Q: The target is PqqD, a peptide chaperone in pyrroloquinoline quinone biosynthesis, from Pseudomonadota: MSVVTDFHPALSPMFRLQFEPAQEAWVLLYPEGMVRLSDTAAVVLRRCDGSASVGQIIEALQREFPGAELEDDVRGFIADARQHGWVA

The starting nanobody is: QVQLVESGGGLVQPGGSLRLSCAASGFTLSYYNTGWYRQAPGKQRELVARFTGRDTINYADSVKGRFTISGDNAKNTVYLQMNSLKPEDTAVYYCNAASRLLSDDNEDYWYWGQGTQVTVSS

Structure prediction before any mutation:
């Protein structure tokens, strides 16, 4: 789908990204609960501010972590986040 | 719409073989950890075989050497080849997909198919 390359994900205002000491992890908080995130997922969501495309987010992560094979993981995560309404 | 659809279940005699398929629509299956779980009546759902990375596969001890998980990215499909089937393999088999970036204790956010029945009986 060619439309995916223009998507600029932004975290929904219904969710809050927060580090939880009791979980020793970043979490995504919403009124009925929370989603426990990996550190990489949290880095991705912190970049989801509406200013960057999915491709740009991946390029930034690849520059920060050269040699890491994260592209498929990040694409799957962002698609999943969009499906669950975490980003729009 | 995201969907996983299993097929290939059925009735088979002990020692027989079946190949299960799980076709995905609405997302790219190779971006996820994918796998097969099963649930027999009165038991909890248990792992059968699962990709946990690009090339890492975990099998339940009870199926090692008999079952093989594989994928076909061009068809957006994951398979379970089941050989040397035993009556204790009787269960509903479920395909799943989970983001590699969510921890495994977020099972509420995993995608599951409807299941396909496998019955191994004389």

How does it sit?

A: Numbering sequentially along each chain, the nanobody's CDR3 spans the target strand containing R36 and S38 and the helix running from D72 to H84. CDR1 rests on that helix, and CDR2 reaches the acidic residues around its start. All structures and effects are computed by comparing predicted interfaces, and none is measured.

Q: What does the first step, N106D in CDR3, do?

A: It is predicted to diminish binding. N106 hydrogen-bonds to the backbone of target R36, and with aspartate the nanobody has no reliable placement. The amide may be needed as a donor, a role a carboxylate cannot fill.

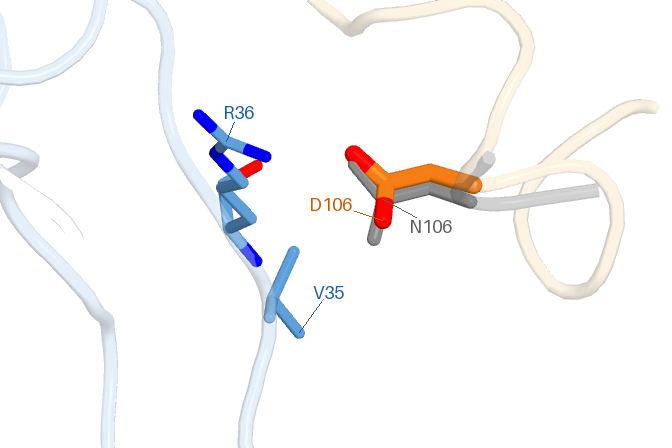
N106D beside target V35 and R36, with the old side chain gray, the new one orange and target residues blue. Throughout, dashed lines are the polar contacts of just the one model drawn; the text follows the consensus of the predictions, so the two can differ.

Q: And L101F, in the same loop?

A: The predicted effect is negative. L101 nestles among target T40, A41, D73, V74 and F77 while its backbone hydrogen-bonds to S38. The variant's pose is uncertain, perhaps because the ring is too bulky for this hollow.

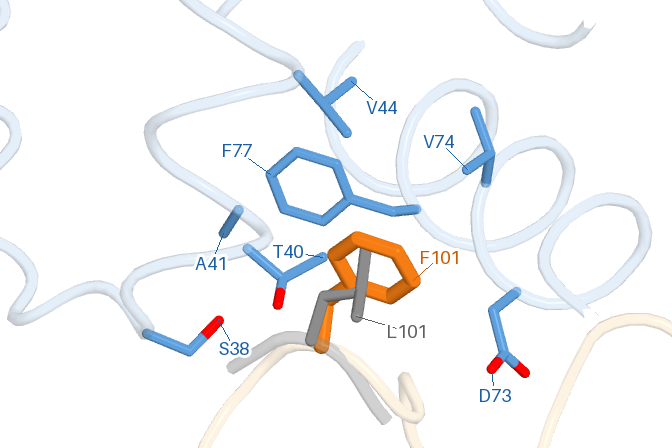
L101F among target S38, T40, A41, V74 and F77.

Q: What about N106S?

A: This is a poorer predicted binder, with no dependable pose. Serine can donate a hydrogen bond but may be too short to reach the target's R36 backbone. Together with aspartate, it suggests that both reach and chemistry matter.

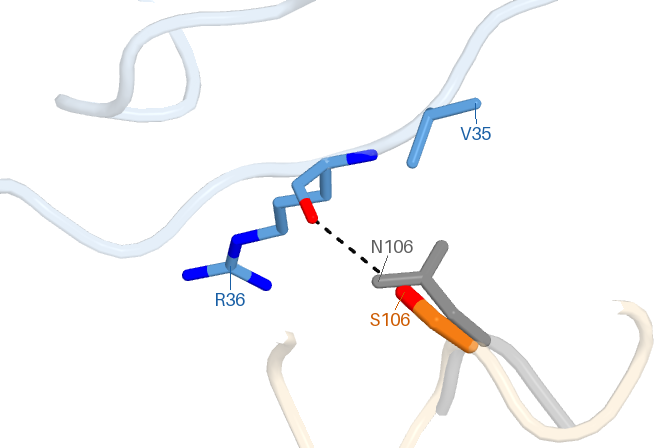
N106S near target V35 and R36.

Q: How does Y109F in CDR3 fare?

A: Predicted binding is about the same, so tyrosine stays. The hydrogen bond to target Y30 gives way to packing against it, and the ring still touches V35, H84 and W86. The hydroxyl seems dispensable.

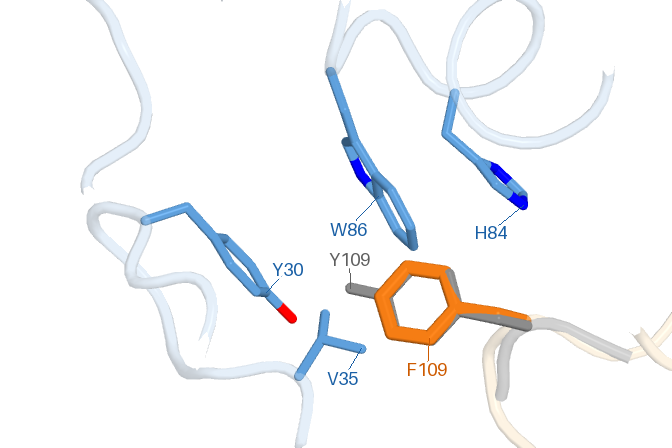
Y109F with target Y30, V35, H84 and W86.

Q: What happens with Y31D in CDR1?

A: The change is predicted to diminish binding. Y31 lies against target D72, R75 and G76, whereas the variant has no clear placement. Aspartate gives up that broad surface and is probably repelled by D72.

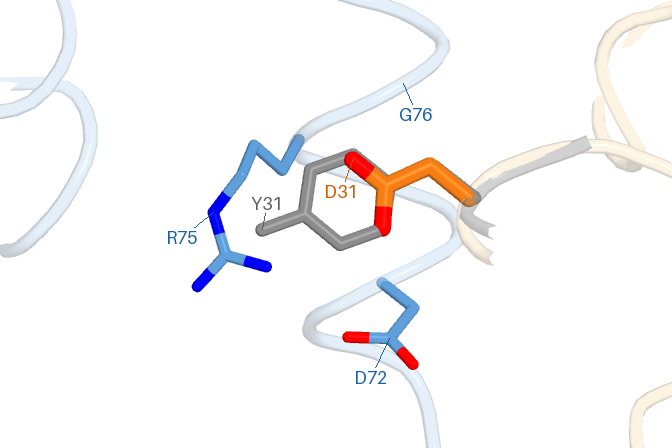
Y31D beside target D72, R75 and G76.

Q: And R54H in CDR2?

A: It is predicted to boost binding and becomes the running best. Arginine forms salt bridges with target E69 and D72. Histidine loses these, keeps the hydrogen bond to the E69 backbone, packs against E69 and adds a hydrogen bond to D73. A compact polar ring may fit this acidic patch better than a long charged chain.

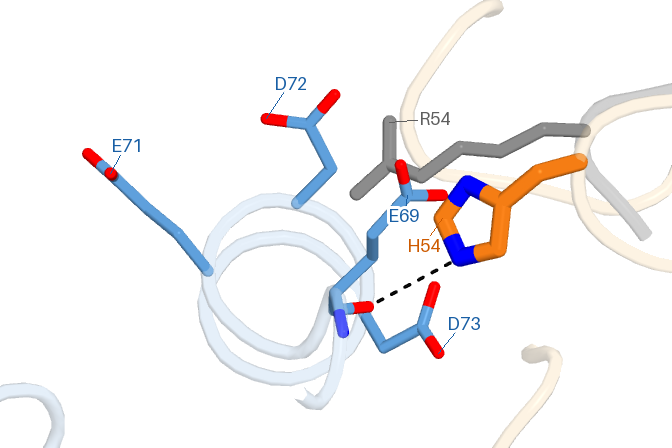
R54H near target E69, E71, D72 and D73.

Q: With H54 in place, what does D105E in CDR3 do?

A: The predicted effect is roughly neutral, and aspartate stays. In the running best, D105 only grazes target R36. The longer glutamate forms a salt bridge with it, which apparently adds little.

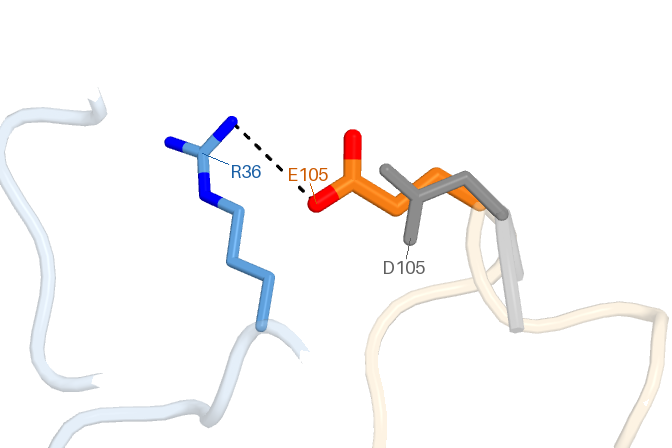
D105E beside target R36.

Q: What about S30L in CDR1?

A: It is a far poorer predicted binder, without a trustworthy pose. S30 just brushes target D72, so lost contact hardly explains the drop. Leucine might crowd that acidic residue or disturb the loop.

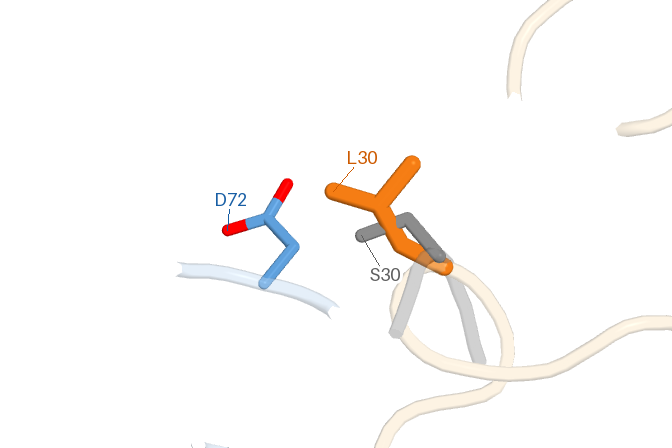
S30L near target D72.

Q: How does R100K in CDR3 turn out?

A: It is predicted to diminish binding sharply. R100 packs against target D73 and forms a salt bridge with it. Lysine keeps the charge, yet the pose becomes uncertain, suggesting that arginine's reach and flat, hydrogen-bonding tip matter.

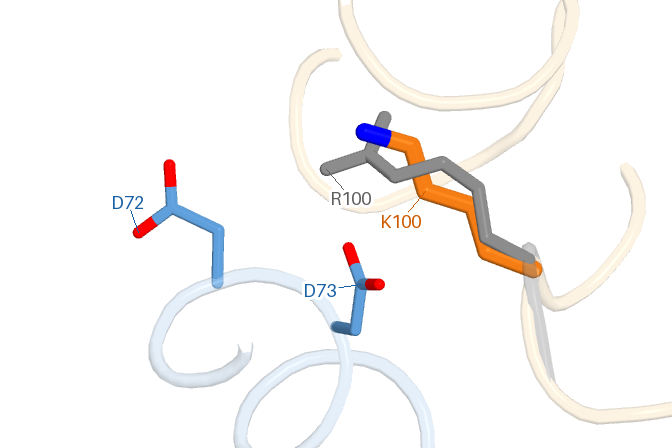
R100K beside target D72 and D73.

Q: And L101F, now alongside H54?

A: The predicted effect is strongly negative. Leucine here still contacts target S38, T40, D73, V74 and F77, and phenylalanine again leaves the placement unresolved. The apparent size limit persists.

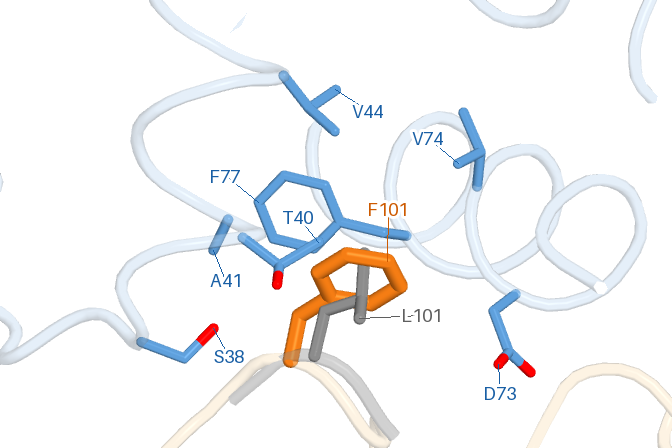
L101F amid target S38, T40, D73, V74 and F77.

Q: What does Y32D in CDR1 do?

A: This variant is a much poorer predicted binder, with no secure pose. Y32 rests on target G76 and hydrogen-bonds to its backbone. Aspartate removes the ring and would put a negative charge near D73 and D80, both plausibly costly.

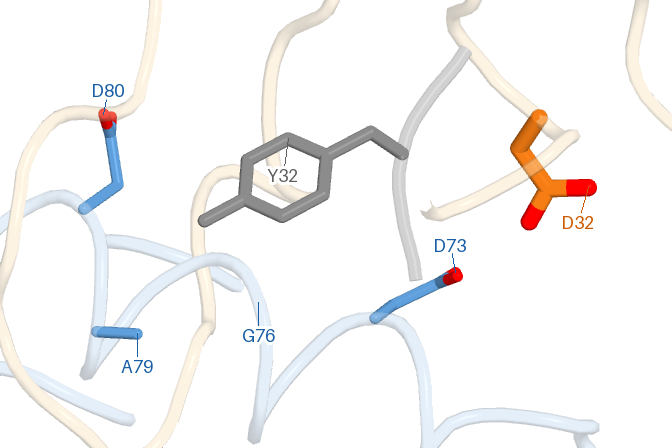
Y32D laid onto the earlier design's pose, near target D73, G76, A79 and D80.

Q: What about S99Y in CDR3?

A: The change is predicted to diminish binding greatly. S99 only skims target F77 and D80, and tyrosine yields no convincing placement. There is probably too little room against the helix for a large ring.

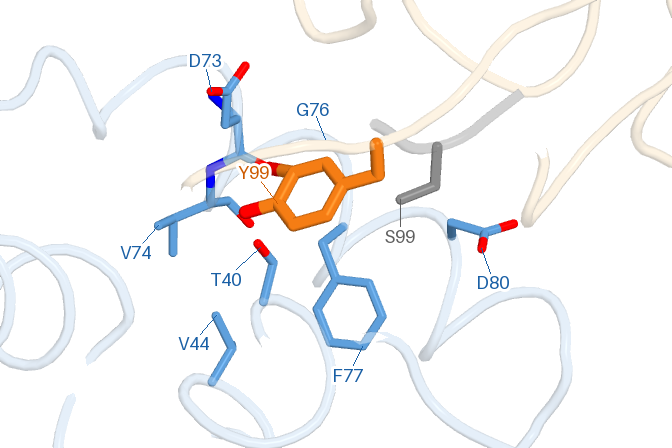
S99Y near target D73, G76, F77 and D80.

Q: How does Y32F fare?

A: It is a far better predicted binder and becomes the running best. The hydrogen bond to target G76 goes, and the ring packs on both G76 and D80. Elsewhere, nanobody S99 now packs on D80, while Q1 and Y111 gain hydrogen bonds to target Q83 and H84, respectively. Keeping the ring without its hydroxyl may let the nanobody settle more snugly on the helix, where glycine leaves a flat surface.

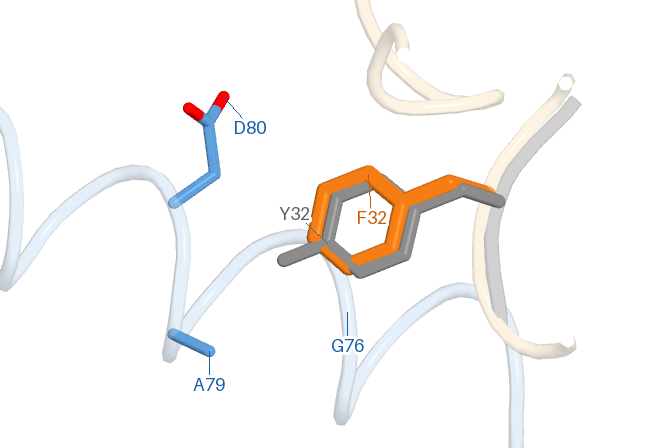
Y32F beside target G76, A79 and D80.

Q: Building on H54 and F32, what does T52I in CDR2 do?

A: Predicted binding hardly moves, so threonine stays. Neither side chain makes lasting contact with the target. The hydrogen bond from nanobody Q1 to target Q83 disappears, evidently at little cost.

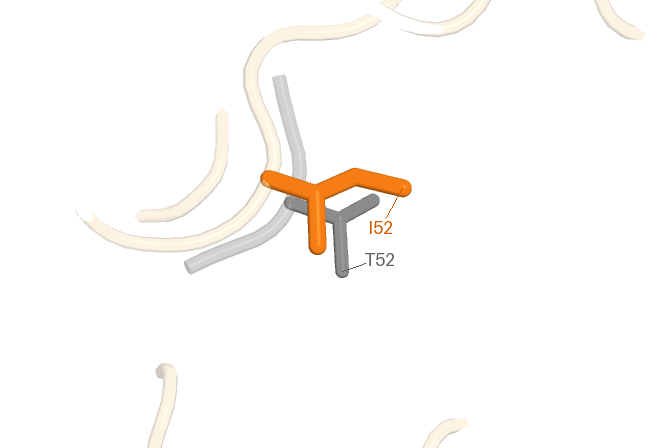
T52I, with no target residue close enough to draw.

Q: And L101R?

A: The predicted effect is severely negative, and the pose is unreliable. Leucine's contacts with target T40, D73, V74 and F77 make a largely nonpolar seat. Arginine brings charge as well as extra size, so, like phenylalanine, it probably cannot fit.

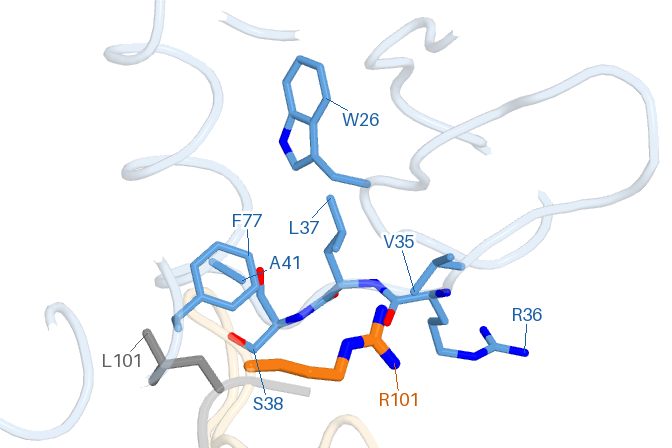
L101R laid onto the earlier design's pose, near target L37, S38, A41 and F77.

Q: What happens with D105N?

A: Predicted binding is essentially unchanged, and aspartate is kept. In this running best, D105 has a salt bridge with target R36, which asparagine reduces to a glancing touch. As with glutamate, the charge pairing seems to count for little.

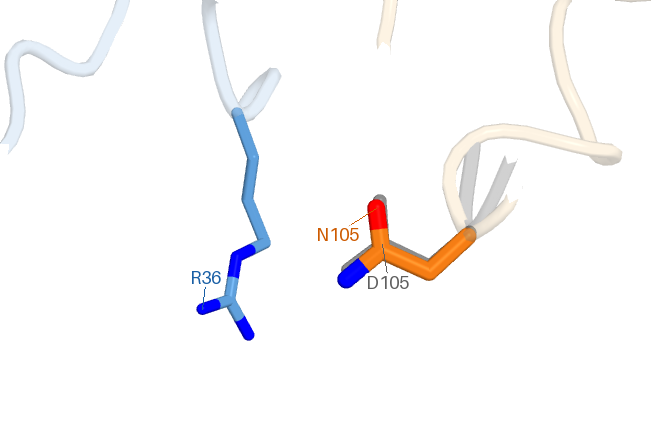
D105N beside target R36.

Q: What does S103P in CDR3 do?

A: It is predicted to boost binding and becomes the running best. Serine scarcely meets target R36, while proline packs against R36 and L37. Its ring adds nonpolar contact and may also steady the loop.

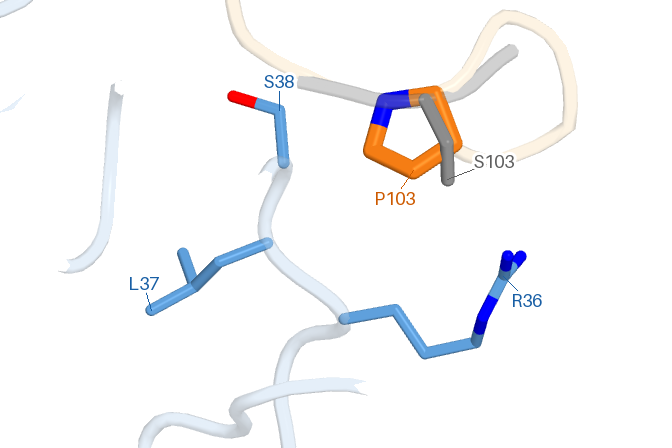
S103P with target R36, L37 and S38.

Q: Which design is best overall?

A: The one combining R54H, Y32F and S103P. It is a far better predicted binder than the start, with a confidently modelled interface: QVQLVESGGGLVQPGGSLRLSCAASGFTLSYFNTGWYRQAPGKQRELVARFTGHDTINYADSVKGRFTISGDNAKNTVYLQMNSLKPEDTAVYYCNAASRLLPDDNEDYWYWGQGTQVTVSS

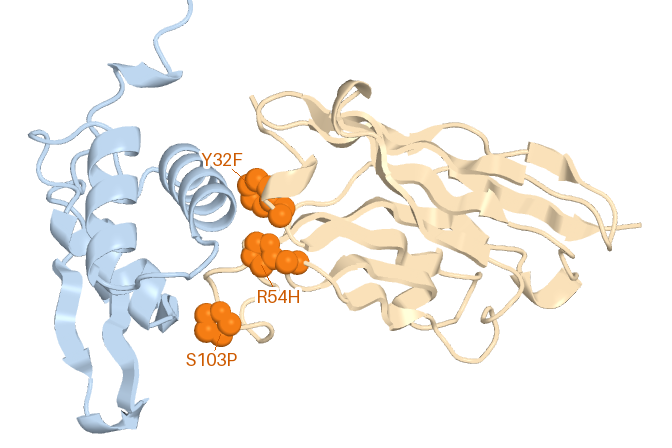
The final complex, target pale blue and nanobody pale orange, with the R54H, Y32F and S103P side chains as orange spheres.

Q: What does this target want from a binder?

A: The predictions favor a close-fitting CDR3, with L101 in the hollow by target V74 and F77, R100 paired with D73, and P103 and N106 against the R36 strand. Along the helix, they favor aromatic rings at nanobody positions 31 and 32, especially phenylalanine at 32, with histidine at 54 near D73. Nanobody L102, Y109 and Y111 complete the contact around target F77, H84 and W86, though L102 and Y111 remain untested.

Positions 52, 105 and 109 tolerate the changes tried. The predictions argue against bulkier side chains at 30, 99 and 101, aspartate at 31 or 32, lysine at 100, and aspartate or serine at 106. Overall, they favor snug shape over additional salt bridges.